# Side-chain swaps in a minibinder against a STAS/SEC14 domain protein

The target was a STAS/SEC14 domain-containing protein from Cytophagales.

Target sequence: MQDTFSNKIVNIGYDAKLQIMRINYKGFGVSELYREAVTKSFEIAYKYLCNRWLITQAEFRGVSPQDSHWLTNEWGPYIAAKYKEKGIARRKTAVVKADNVFTDYIAEKVAEGLQNSEECQFFDNEEAALAWLLA

Starting minibinder: RSKFEEVSEDFRDGEISLEEAREELGEIVDNHPKANELEKLFDNLMDVVENPDVTNDFAYSNMLFFYKEFIQ

In silico complex, binder last:
Amino acid sequence: MQDTFSNKIVNIGYDAKLQIMRINYKGFGVSELYREAVTKSFEIAYKYLCNRWLITQAEFRGVSPQDSHWLTNEWGPYIAAKYKEKGIARRKTAVVKADNVFTDYIAEKVAEGLQNSEECQFFDNEEAALAWLLA
Amino acid sequence: RSKFEEVSEDFRDGEISLEEAREELGEIVDNHPKANELEKLFDNLMDVVENPDVTNDFAYSNMLFFYKEFIQ
């Protein structure tokens, strides 16, 4: 993996072999750390012109509604505009579900709010997510 | 305002303990028409909010999301 970034809640890297972003969330999405994570994810993805994102969140426990609102109303549209400006294909995101049903519902609502900015699907395991993401 | 929202606010403001909030919110969920469907979701909400690393504001935000999505 290239151009890795980590904080208390995330591990991020670019997988050059598959040409995908790998983003693994864990723990609790405290606002400062979560916004750092999504900002770094964009910076790395934009550097590599990468539109295929794999998010794994088995150990993730959620984010605040305030951060969800910011993500859907500000960050998502901003990323989509930057991708269009650079000629990068529309973002395609595969999410491997958490082991917490409530966390998964939050993530699904976020994905609904982002449907104009990306194509997103949820999977029970990484193998299924990768198969869809690379198809 | 619903009872669920009042309990959640009382917890946010430090007027009741998390244990008291869990008991009162749990009773509301148990009496909901969709109680069977909500049981696991509520248990998983409690897994989020009972972690010592979360703030009352973070916990409150998740309680309110649960209310708006599943109770209301």

All structures and binding effects described here were predicted by computation, and none is an experimental result.

## 1. L45E and V54I

The first variant made two swaps in the starting design, its parent. Binder L45, in helix 3, had rested against target F102, and binder V54, in a loop, against target F28. The modelled interaction got weaker, and the variant could not be placed reliably on the target. A charged glutamate beside a phenyl ring seemed the likelier cause, since burying a carboxylate strips it of water, but neither swap was tried alone.

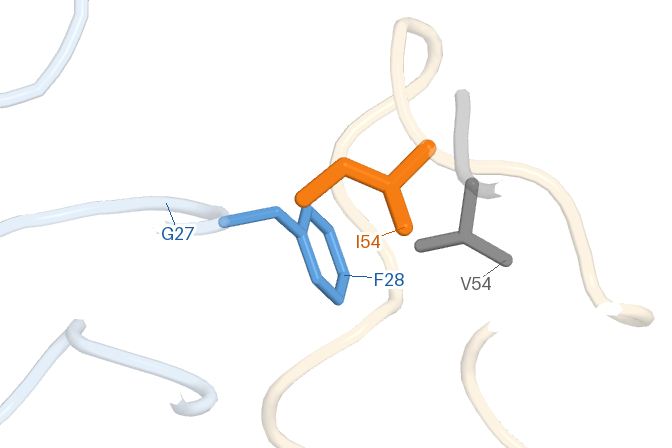
V54I near target G27 and F28, with the variant laid onto the parent's pose, the old side chain in gray, the new one in orange and the target's residues in blue. These views use one predicted model apiece and draw its polar contacts as dashes; the discussion ignores those that don't recur across predictions.

## 2. S61N

In helix 4, binder S61 lay against target P65. With asparagine there, the variant was expected to be a weaker binder. Its position on the target was uncertain, and the larger amide may have fitted poorly in a space that suited serine.

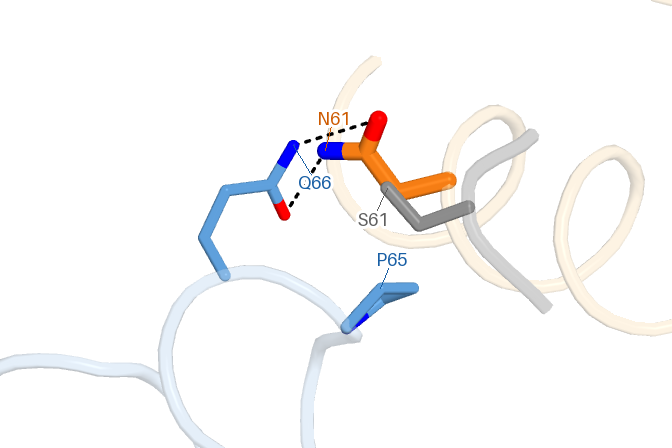
S61N beside target P65 and Q66.

## 3. L41P

Proline replaced binder L41, a helix 3 residue touching target V101. The modelled interaction stayed about the same, and the parent was kept. P41 still met V101, while binder N44 gained a hydrogen bond to target N100 and binder F58 a contact with target G29. Proline usually strains a helix, so its nonpolar ring and these additions may have offset that cost.

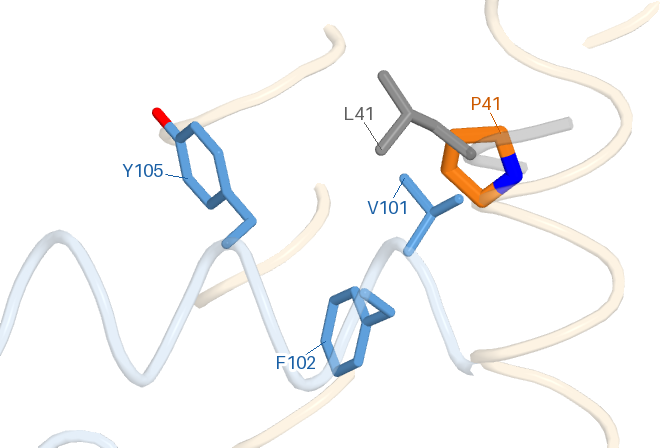
L41P with target V101, F102 and Y105.

## 4. V54T and F66I

This variant altered binder V54, next to target F28, and binder F66, which met target F102 from helix 4. It was expected to be a weaker binder, and no dependable arrangement of the complex emerged. Threonine brought a hydroxyl to a nonpolar contact and isoleucine removed an aromatic ring. Either could have been responsible.

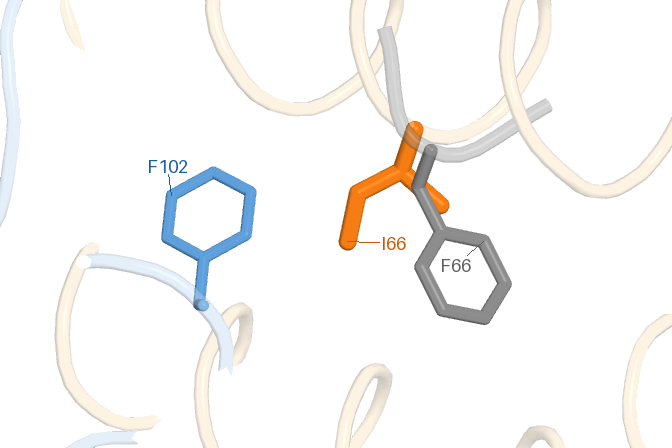
F66I next to target F102.

## 5. F66H

Here binder F66, the neighbour of target F102, became histidine. The modelled interaction got weaker, leaving the binding geometry unresolved. Histidine kept a flat ring, but a smaller and more polar one, which probably made it a poorer partner for the target's phenylalanine.

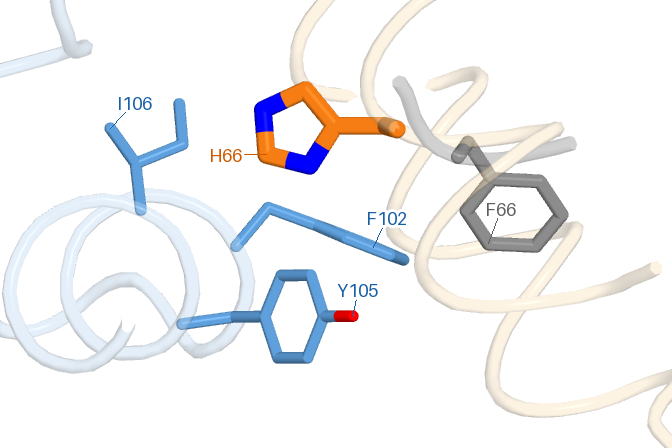
F66H with target F102, Y105 and I106.

## 6. F65Y and E69P

Both swaps fell in helix 4. Binder F65 had touched target P65, F102, I106 and K109, and binder E69 had formed a salt bridge with K109. A weaker binder was expected from this pair, with no trustworthy placement. Proline removed the bridging charge and could have distorted the helix, while tyrosine added a hydroxyl in largely nonpolar surroundings. Their effects could not be separated.

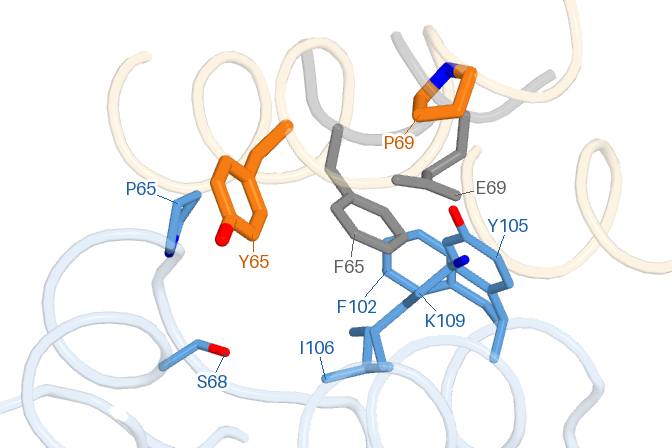
F65Y and E69P among target P65, S68, F102, Y105, I106 and K109.

## 7. F66Y

Tyrosine added a single hydroxyl to binder F66, the ring lying against target F102. The modelled interaction got weaker, and the way the proteins met was unclear. Together with the histidine result, this suggested that an aromatic ring was not enough, and that the site preferred one without polar atoms.

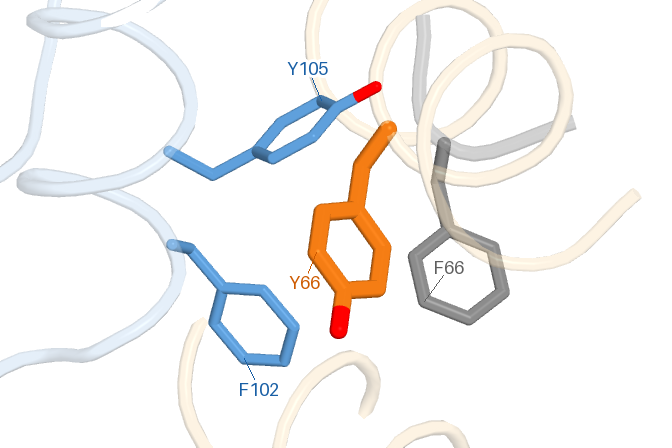
F66Y beside target F102 and Y105.

## 8. F65N

Binder F65, set among target P65, F102, I106 and K109, was swapped for asparagine. This variant was expected to be a weaker binder and lacked a well-defined docking position. A short polar amide presumably could not cover the hydrophobic surface that the phenyl ring had buried.

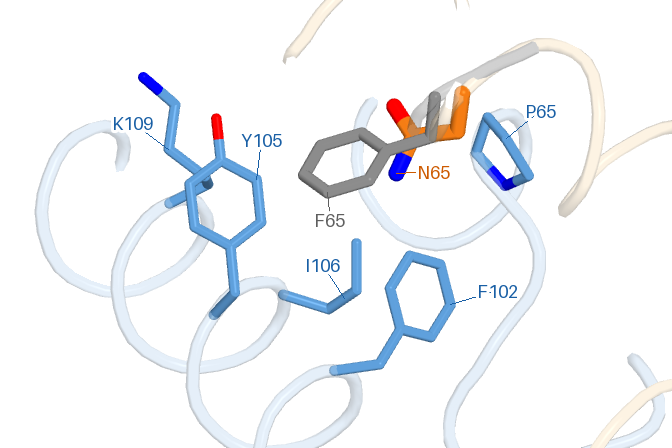
F65N with target P65, F102, Y105, I106 and K109.

## 9. N44I and N51W

Binder N44, in helix 3, touched target N100 and F102 and made hydrogen bonds involving the backbone with target N100 and V101. Binder N51, in a loop, touched target F28. With both replaced, the modelled interaction got weaker and the complex was poorly defined. Isoleucine has no side-chain group for hydrogen bonding, a plausible loss, although the bulk of tryptophan could also have contributed.

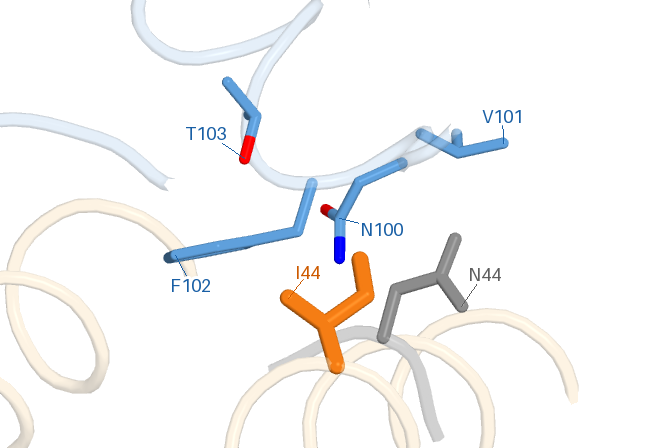
N44I near target N100, V101, F102 and T103, with the variant laid onto the parent's pose.

## 10. F65W and F70Y

Two rings in helix 4 grew larger: binder F65, against target P65, F102, I106 and K109, and binder F70, against target F102 and Y105. The result was expected to be a weaker binder, of uncertain orientation. Extra bulk or polarity at either site may have disturbed the cluster around F102.

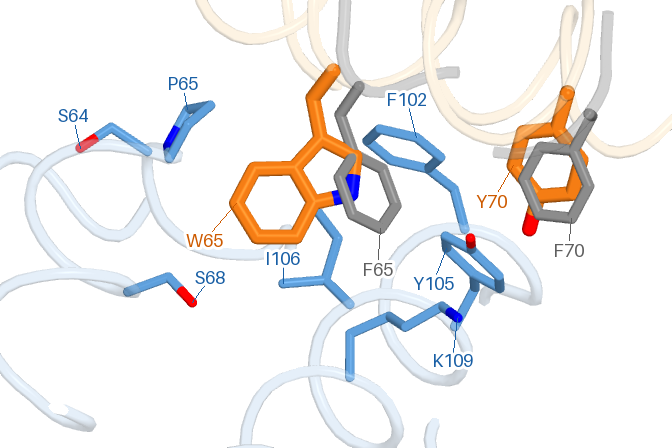
F65W and F70Y with target S64, P65, S68, F102, Y105, I106 and K109.

## 11. F58V

Valine replaced binder F58, which reached from helix 4 to target V63 and S64. The modelled interaction got much stronger, and this variant became the parent.

V58 kept the contact with S64 and met target F28 instead of V63. Elsewhere, binder D47 gained a salt bridge to target R61 and a hydrogen bond to target N100. Binder N44 picked up target V101, while binder N51 largely lost touch with F28. The smaller side chain probably let the binder settle differently, bringing polar partners on another helix within reach.

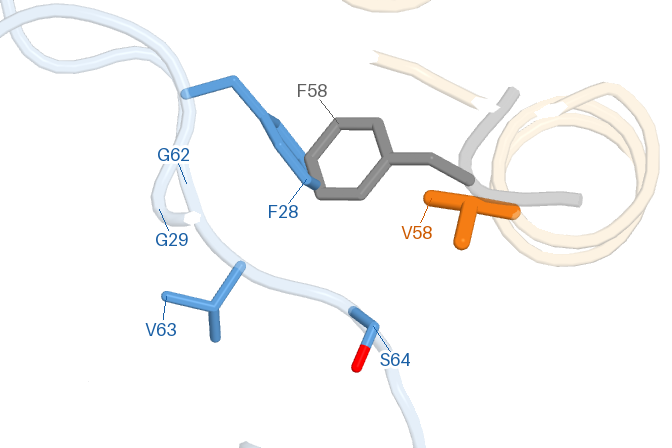
F58V with target F28, G29, G62, V63 and S64.

## 12. K3R

On the new parent, arginine replaced binder K3, a helix 1 residue with no lasting target contact. The variant was expected to be neither a stronger nor a weaker binder, and the swap was not retained. R3 also stayed clear of the target, so exchanging one positive charge for another apparently mattered little.

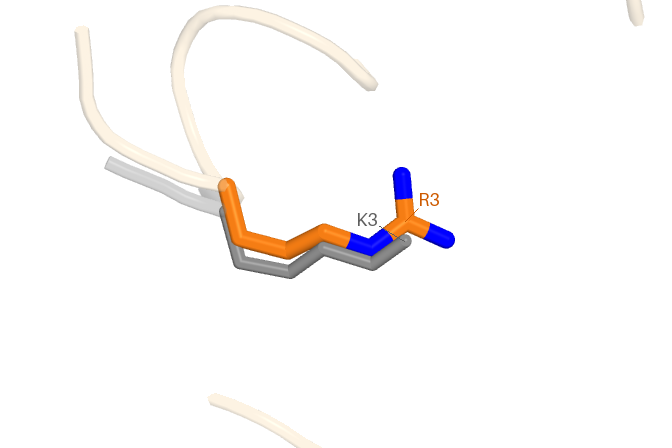
K3R, with no target residue near enough to be drawn.

## 13. F65Y

This time tyrosine was the only swap, made at binder F65, which now touched target F102, Y105 and I106. The modelled interaction got much weaker. Y65 retained F102 and I106 but lost Y105. Accommodating the hydroxyl may have displaced the ring. Given the asparagine result too, the site appeared to want both the size and the nonpolar character of phenylalanine.

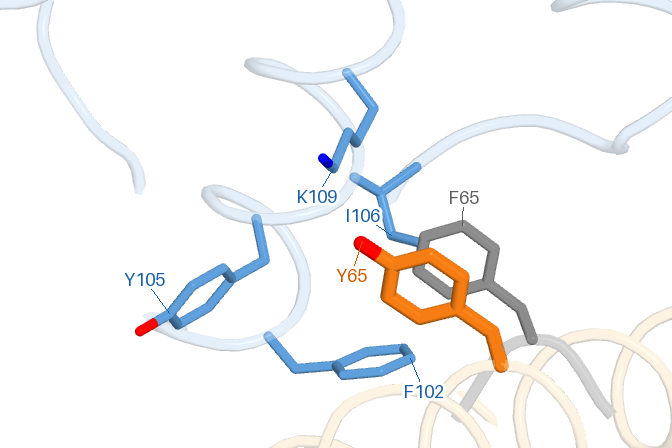
F65Y among target F102, Y105, I106 and K109.

## 14. L41D and N51D

Aspartates replaced binder L41, against target V101, and binder N51, which only grazed target F28. The variant was expected to be a much weaker binder and could not be positioned with any certainty. Since nonpolar proline had been tolerated at position 41, charge beside V101 was a reasonable suspect, but N51D could not be ruled out.

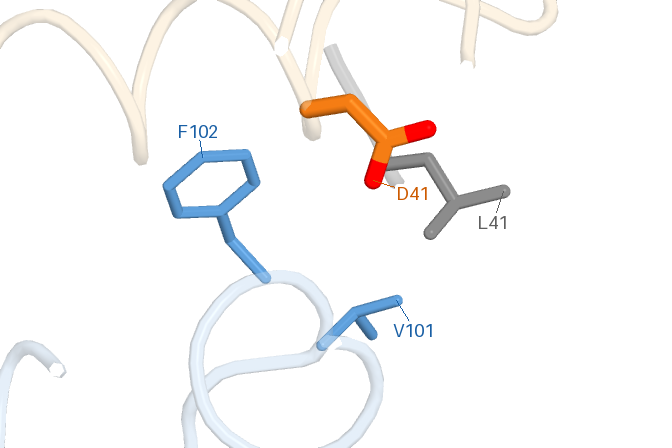
L41D near target V101 and F102.

## 15. D47Y and N51K

Binder D47, in helix 3, held the salt bridge to target R61 and a hydrogen bond to target N100, whereas binder N51 just brushed target F28. After these two swaps the modelled interaction got much weaker, and no reliable geometry remained. Tyrosine could not supply the negative charge, and lysine may have added repulsion near R61. The share of each was unknown.

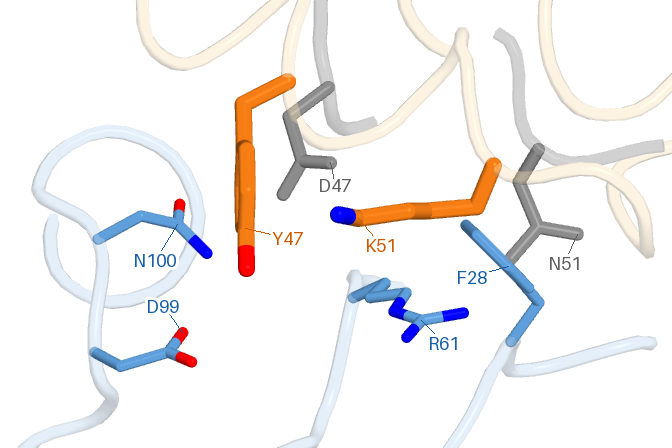
D47Y and N51K with target F28, R61, D99 and N100.

## 16. S8A and N62L

Binder S8, in helix 1, had no persistent contact with the target, while binder N62, in helix 4, touched target F102. This variant was expected to be a stronger binder and became the parent, carrying both swaps forward along with F58V.

L62 touched target P65 as well as F102, and A8 remained away from the interface. Leucine plausibly suited those two nonpolar rings better than an amide did. Alanine may also have steadied its helix, so the gain could not be assigned to either swap alone.

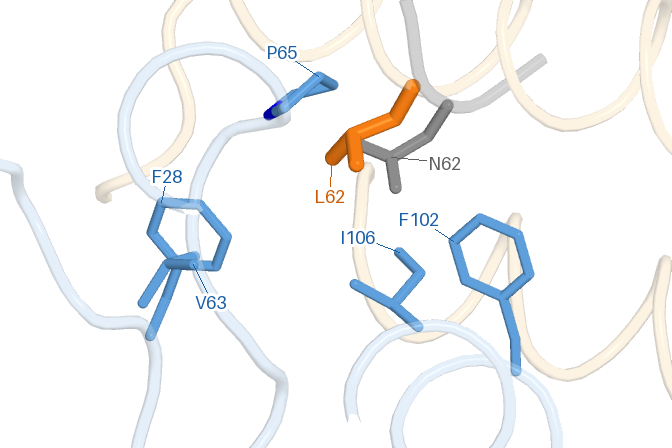
N62L with target F28, V63, P65, F102 and I106.

## 17. D47Y and S61W

Binder D47 paired with target R61 and N100. Binder S61 lay against target P65 and, in this parent, hydrogen-bonded to target Q66. With aromatic residues at both positions, the modelled interaction got much weaker.

Y47 lost the salt bridge and made only glancing contact with N100. W61 reached target V63, P65 and I106 but gave up the bond to Q66. The added nonpolar contact apparently did not repay the lost polar pairings, though neither swap was isolated.

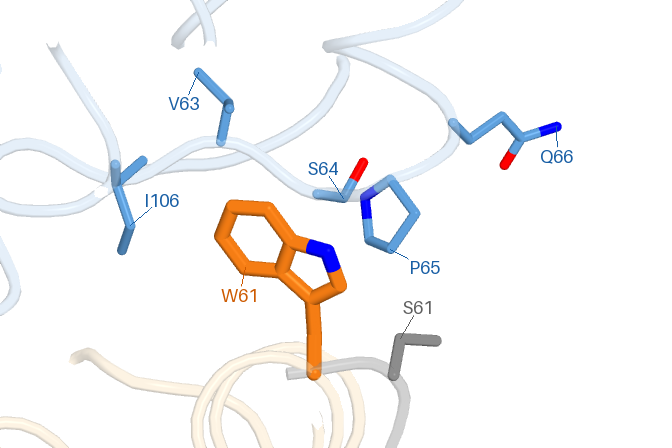
S61W with target V63, S64, P65, Q66 and I106.

## The final design

The best design was variant 16, carrying S8A, F58V and N62L. It was expected to be a much stronger binder than the starting design, and its interface was predicted with confidence.

Final sequence: RSKFEEVAEDFRDGEISLEEAREELGEIVDNHPKANELEKLFDNLMDVVENPDVTNDVAYSLMLFFYKEFIQ

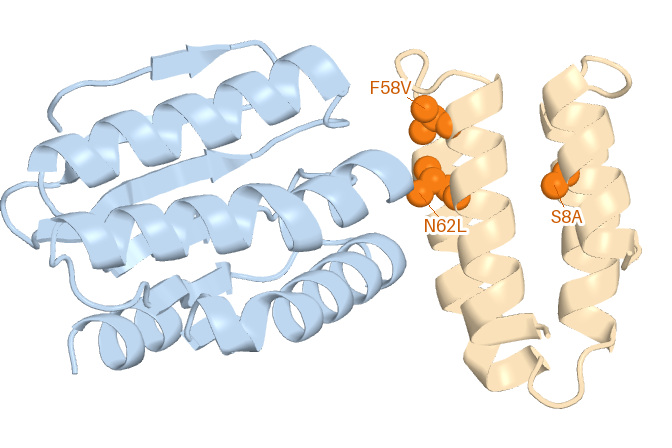
The whole final complex, with the target in pale blue, the binder in pale orange and the side chains that differ from the start as orange spheres.

## What the target wanted from a binder

The predictions favored nonpolar cover for target F102, supplied by binder L45, L62, F65 and F66, with binder F65 and F70 against target Y105. Phenylalanine was preferred at binder positions 65 and 66, where even an added hydroxyl weakened predicted binding. Target F28 was met by binder V48, V54 and V58, and the clearest gain came from valine in place of phenylalanine at 58. Binder position 41, beside target V101, accepted leucine or proline.

Around this core, the favored design kept specific polar partners: binder N44 for target N100 and V101, binder D47 for target R61 and N100, and a small binder S61 for target Q66. Binder D53 also formed a salt bridge with target K8, though it was never varied.

The predictions argued against polar replacements for the phenylalanines at 65 and 66 and against enlarging binder S61. Less firmly, because those swaps came in pairs, they also disfavored charges at binder positions 41 and 45 and the loss of binder N44 or D47.